Side-chain substitutions in a nanobody against quinol oxidase

The target was a quinol oxidase from Pseudomonadota, possibly a single domain of it: MALLFAPAPSFGAGPAEGFEAVRGPDGIQRVRVLAGSYFFRPRQIRVAAHSPVELTVVLEPGLISHDFVIDAPKAGITVHETLGEEPRVIRFMPAVPGIFEFYCSKRFLFFESHKDKGMRGVIEVVP

The starting binder was a nanobody of 122 residues: QVQLVESGGGSAQPGGSLRLSCAVSGSIFRILDLGWFRQAPGKQRELVARIDSRFGQKNYADSVKGRFTISRDNGWNTVYLQSNSLKPEDSAVYYCNVDVLNDAKRLLEDYWGQGTQVTVSS

The site comprised target strands bearing F19, R32, L34, F39 and R41, together with neighboring loops. The nanobody's CDR2 lay against target F19 and R32 to L34, while CDR1 and CDR3 converged on target F39 and R41. Numbering runs sequentially along each chain, and residues belong to the binder unless marked as the target's. All structures and binding effects were computed, and experiments might show otherwise.

Following D33S, R50F, D99V and L108R, the target was predicted to be bound far worse than by the starting sequence, which remained the working design. D33 and D99 had formed salt bridges with target R41, L108 had rested against it, and R50 had met target F19. No reliable pose emerged, but removing both acids while bringing a positive charge toward that arginine was probably costly.

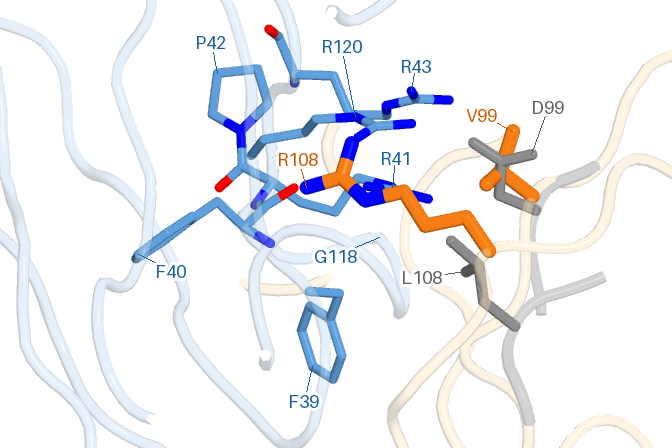
L108R and D99V are overlaid on the earlier pose near target F39, R41 and R43, with old side chains gray, new ones orange and target residues blue. Only one of the repeated predictions is pictured each time, with dashes for its possible hydrogen bonds; the text follows the consensus of the predictions, so the two can differ.

For the F29S, S53T, D99E and L107P variant, modelled binding strength stayed about the same. The longer E99 paired with target R43 as well as R41, but the pose shifted and L32 lost its packing against target R41. The other positions made no lasting contact before or after, and the substitutions were not kept.

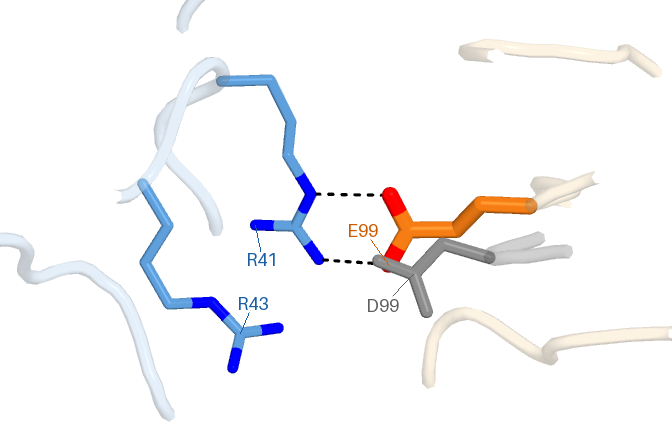
D99E is shown with target R41 and R43.

The effect of R54E with L108V was computed to be favorable, and this became the working design. E54 lay against target L34 as the arginine had, whereas V108 only grazed target F39 and R41. These contacts did not explain the gain, although a less positive binder may have suited an arginine-bearing surface.

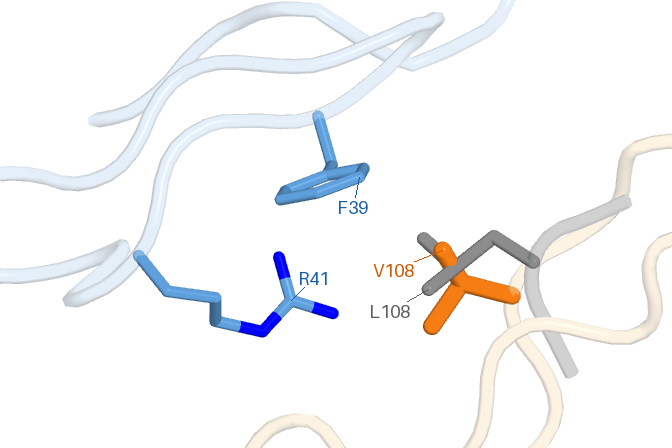
L108V is shown beside target F39 and R41.

After L32W, R50S, F55G and D99P, much weaker binding was predicted, and the design was dropped. The complex could not be modelled with confidence. Glycine removed the ring that had covered target R32, V33, L34 and V58, and proline removed the acid now paired with target R41 and R43. The packing of L32 on target F39 and R41, and of R50 on target F11, may also have suffered.

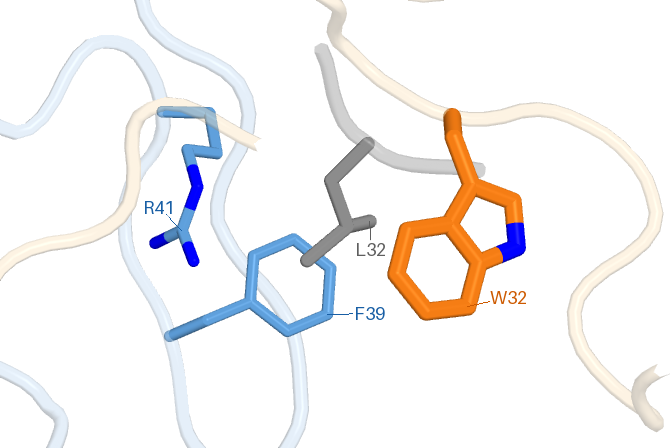
L32W is overlaid on the earlier pose beside target F39 and R41.

With R30K, L101Y and D110E, predicted affinity held roughly level, and the working design stood. K30 preserved the salt bridge to target E60, suggesting that either basic residue could serve. Y101 still met target F39 and added a hydrogen bond to the backbone of target S37, E110 brushed target A8, and V108 settled against target F39. The added contacts brought no evident benefit.

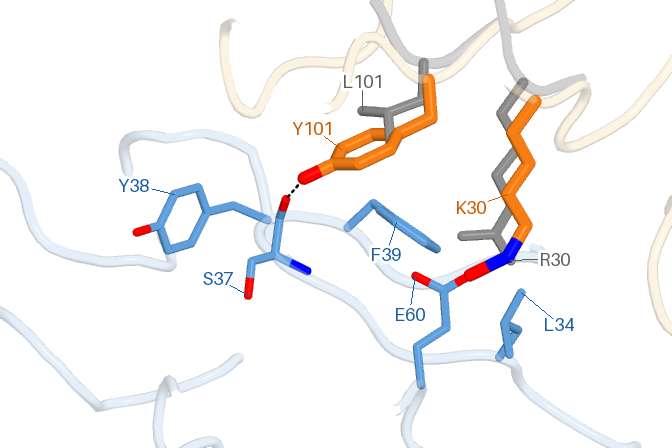
L101Y and R30K appear with target S37, F39 and E60.

R30E with D110Y was strongly unfavorable in the prediction and was discarded. The charge reversal replaced the partner of target E60 with another acid, a likely source of repulsion. D110 had made no stable contact, and without a dependable pose the tyrosine's share remained unknown.

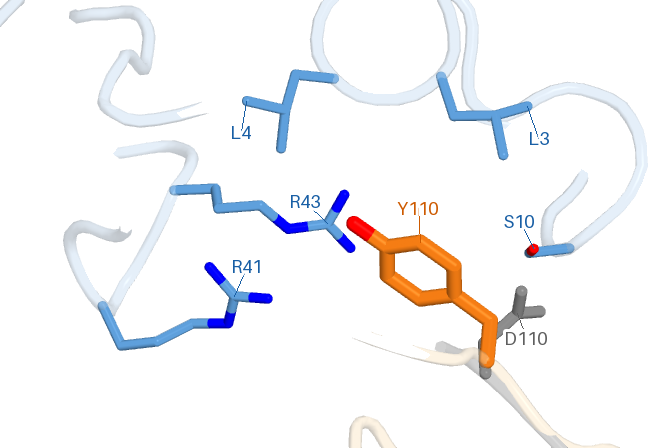
D110Y is overlaid on the earlier pose near target S10, R41 and R43.

Following L32H, E54H, F55K and D99G, the target was expected to be held far less well, and nothing was kept. The binder's placement was uncertain. Lysine put a charge where F55 had covered a largely nonpolar patch, and glycine could not pair with target R41 or R43. The histidines also altered side chains that had met target F39 and L34.

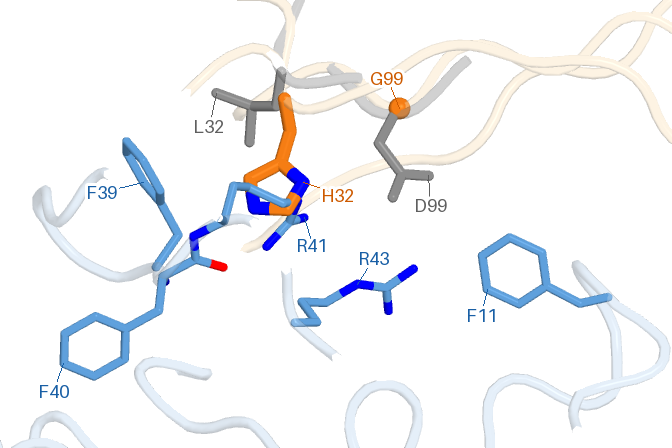
L32H and D99G are overlaid on the earlier pose near target F39, R41 and R43.

For L32K, Q57Y, K58W and R106W, computed binding strength fell sharply, and the design was set aside. Q57 had lain against target F19 and R32, hydrogen bonding to the latter's backbone, while K58 had skimmed target F19 and R106 had met target Y38. Bulky rings may have fitted poorly, and K32 may have repelled target R41, but no trustworthy pose was available to check.

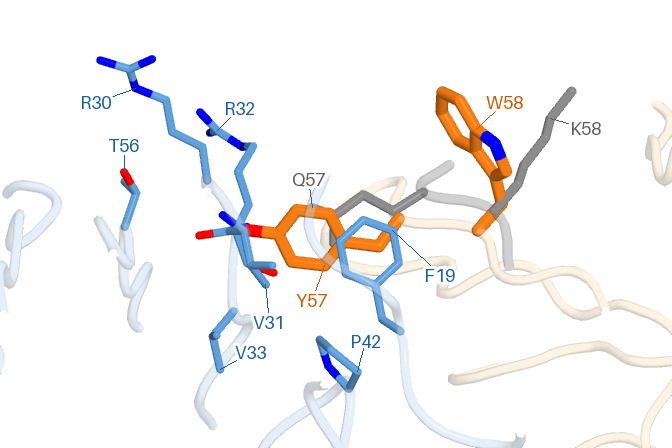
Q57Y and K58W are overlaid on the earlier pose near target F19 and R32.

The pair F55Y and L101I was predicted to be highly unfavorable and was not retained. Though chemically conservative, it left the pose unresolved. A hydroxyl may have been hard to accommodate against target V33, L34 and V58, or the β-branched isoleucine may have fitted target F39 less well than leucine.

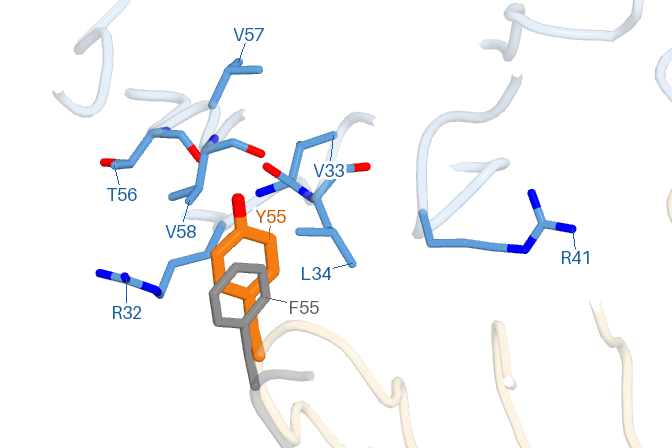
F55Y is overlaid on the earlier pose against target R32, V33, L34 and V58.

After D33G, L34M, D99E and D110L, tighter binding was predicted, giving a new working design with a shifted pose. G33 gave up its salt bridge to target R41 and, like M34, lightly touched target P15. E99 kept its own bridge to target R41, lay along target G14 to A16, and hydrogen bonded to the backbone of target A16 and E17, despite the latter's like charge. L110 packed against target A13 and G14, where aspartate had made no steady contact.

R50 and N59 also gained backbone hydrogen bonds, to target G18 and E20 respectively, while K65 lost its salt bridge to target E20. Engaging this loop, whose small side chains leave the backbone accessible, plausibly outweighed the lost ion pairs. D99E had brought no gain in an earlier combination, so any benefit from it probably depended on its neighbors.

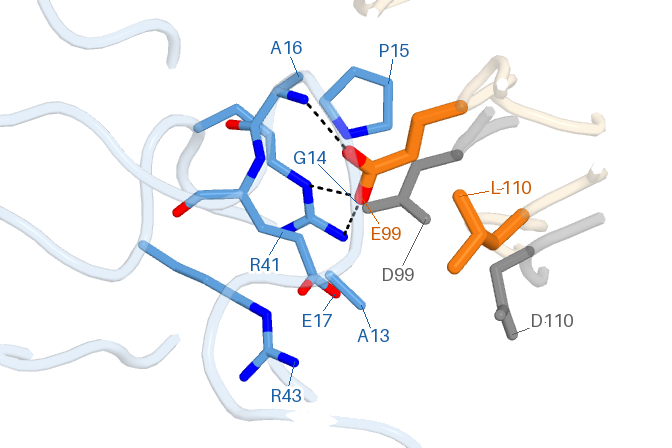
D99E and D110L are shown with target A13 to E17 and R41.

For the R50G and I51T variant, modelled affinity shrank greatly, and neither substitution was kept. R50 had rested on target P15 and G18 and bonded to the latter's backbone, whereas I51 had only brushed target P15. Loss of the arginine was thus the likelier cause, though no reliable structure confirmed it.

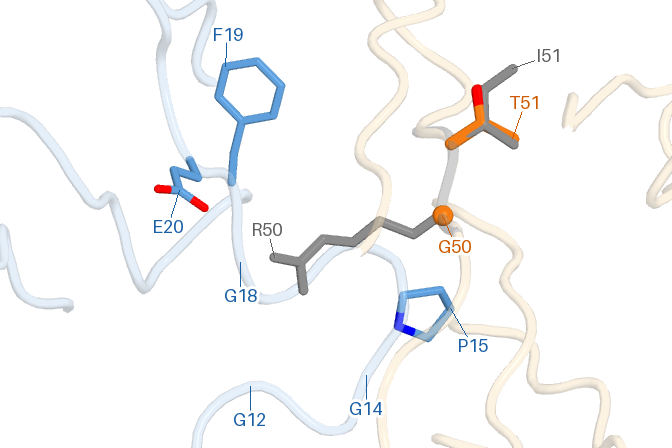
R50G and I51T are overlaid on the earlier pose near target P15 and G18.

The computed effect of G33D, V108I and L110N was strongly adverse, leaving the working design unchanged. The pose moved, and the restored D33 did not recover its salt bridge. N110 left target A13 and G14 for glancing contact with target S10 and F11, and R50 lost its packing on target P15 and its bond to target G18. I108 packed against target F39 and R41, apparently too little to offset the loosened loop.

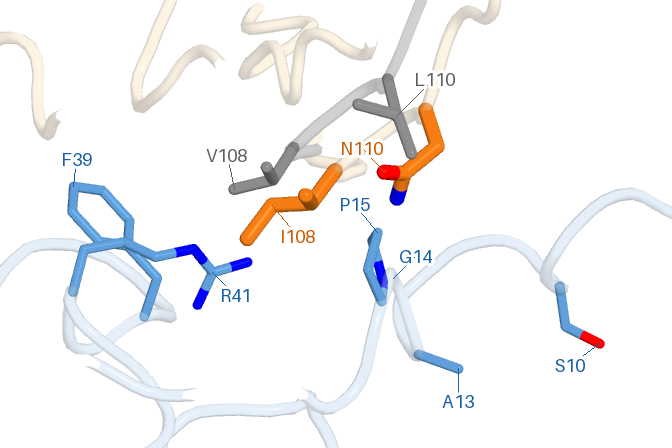
V108I and L110N appear with target A13, G14, F39 and R41.

Following M34L and L110T, far poorer binding was expected, and the design was dropped. Its pose was uncertain. M34 had touched target P15 only lightly, so the smaller, more polar threonine was the stronger suspect, being less able than leucine to cover target A13 and G14.

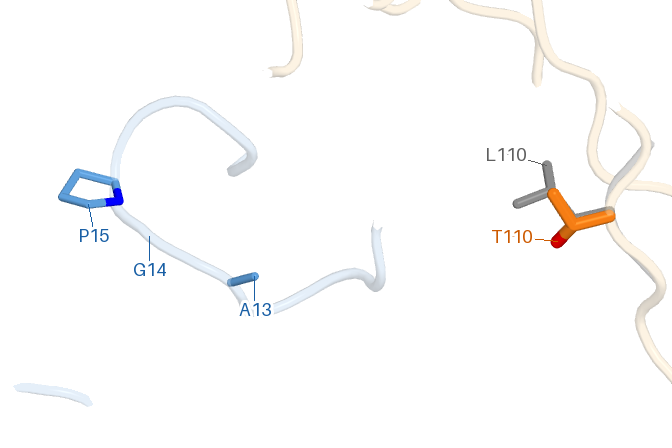
L110T is shown beside target A13, G14 and P15.

With L32H, R50K, F55L and V108S, predicted binding weakened steeply, and none was carried forward. Lysine lacked the broad guanidinium group of R50, which had met target P15 and G18. Leucine offered less surface than F55 to the target's strands, and serine less than V108 to target R41. No settled pose distinguished these possibilities.

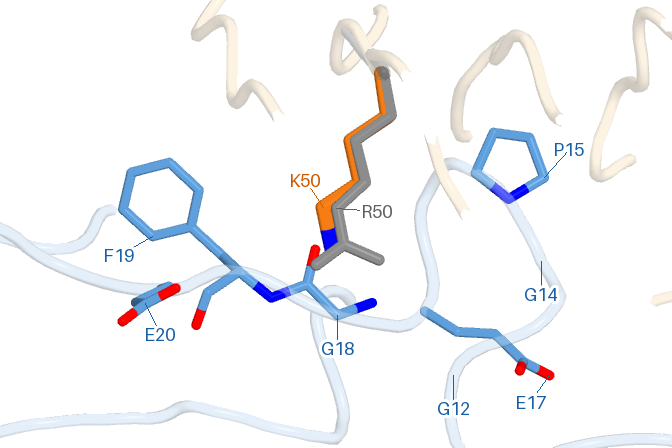
R50K is overlaid on the earlier pose near target P15 and G18.

L32Q with L110S was modelled as very unfavorable and was discarded. Both exchanged leucine for a polar residue, and the binder could not be placed reliably. L32 by then only grazed target A16, L34 and R41, which again suggested a cost in losing nonpolar contact with target A13 and G14.

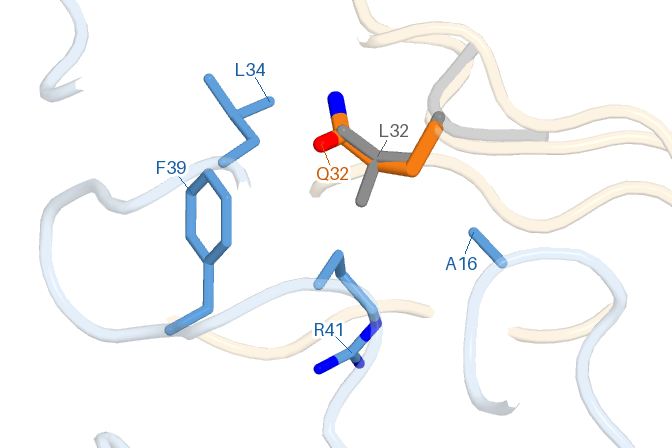
L32Q is overlaid on the earlier pose near target A16, L34 and R41.

After K58T, K105E and R106P, the target was predicted to be bound far better, and the variant became the working design. T58 skimmed target F19 as lysine had, position 105 remained without steady contact, and P106 lost a hydrogen bond to the backbone of target S37. The gain therefore seemed indirect: L107 now packed against target F39, and W112 against target A13. Proline may have stiffened CDR3 in a suitable shape, and the lower positive charge may have helped, but neither effect was isolated.

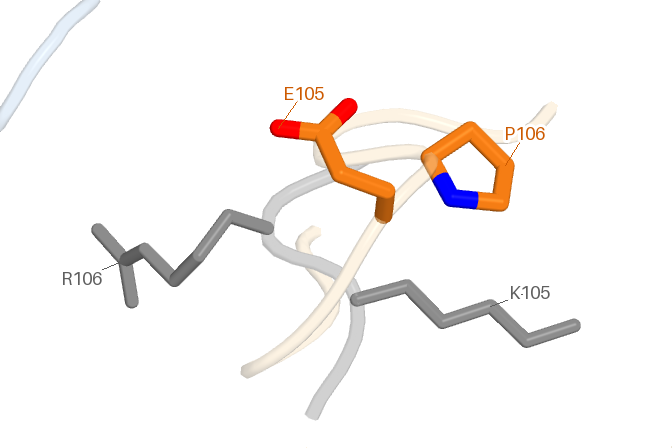
R106P and K105E are shown with the old binder laid onto the new pose and no target residue near enough to draw.

For G33D, F55N and Q57D, computed binding strength dropped heavily, and the working design stood. No credible pose was found. Asparagine removed the aromatic cover from target R32 to L34, the shorter D57 may not have reached the backbone of target R32, and D33 may have crowded target P15 and A16.

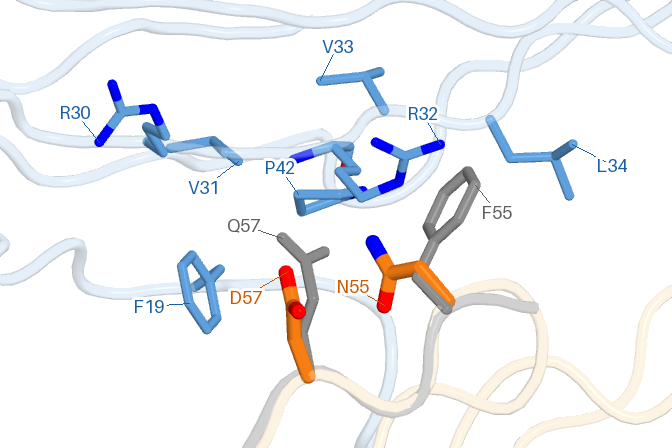
F55N and Q57D are overlaid on the earlier pose near target F19, R32 and L34.

The best design overall, predicted to bind far better than the start and with a confidently modelled interface, carried D33G, L34M, R54E, K58T, D99E, K105E, R106P, L108V and D110L: QVQLVESGGGSAQPGGSLRLSCAVSGSIFRILGMGWFRQAPGKQRELVARIDSEFGQTNYADSVKGRFTISRDNGWNTVYLQSNSLKPEDSAVYYCNVEVLNDAEPLVELYWGQGTQVTVSS

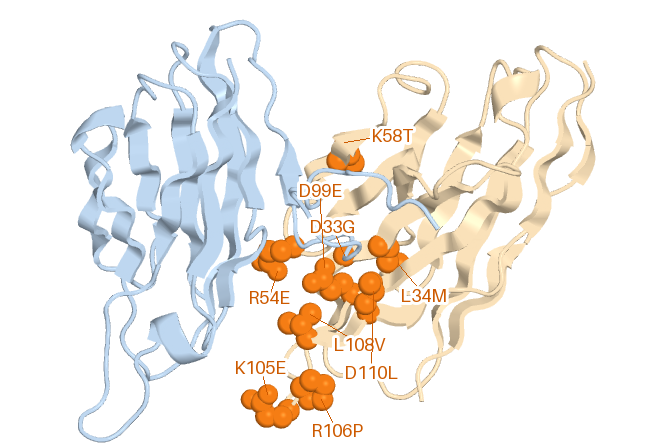
The final complex is shown with the target pale blue, the binder pale orange and side chains that differ from the start as orange spheres.

Because substitutions always came in groups, the preferences of single positions remained inferences. On the target's strands, the predictions favored phenylalanine at 55 against the patch around target L34, glutamine at 57 for the backbone of target R32, and nonpolar side chains at 101, 107 and 108 around target F39 and R41. They favored a base at 30 facing target E60 and an acid at 99 facing target R41. The target's A13 to G18 segment was best held by glutamate at 99, arginine at 50, leucine at 110 and tryptophan at 112, with glycine at 33 leaving room.

The predictions argued against reversing the charge at 30, removing the acid at 99, making 110 polar once the loop was engaged, and replacing L32, R50 or F55, the last two even conservatively. They favored a binder that preserved these contacts while carrying proline at 106 and less positive charge around the edge of the interface.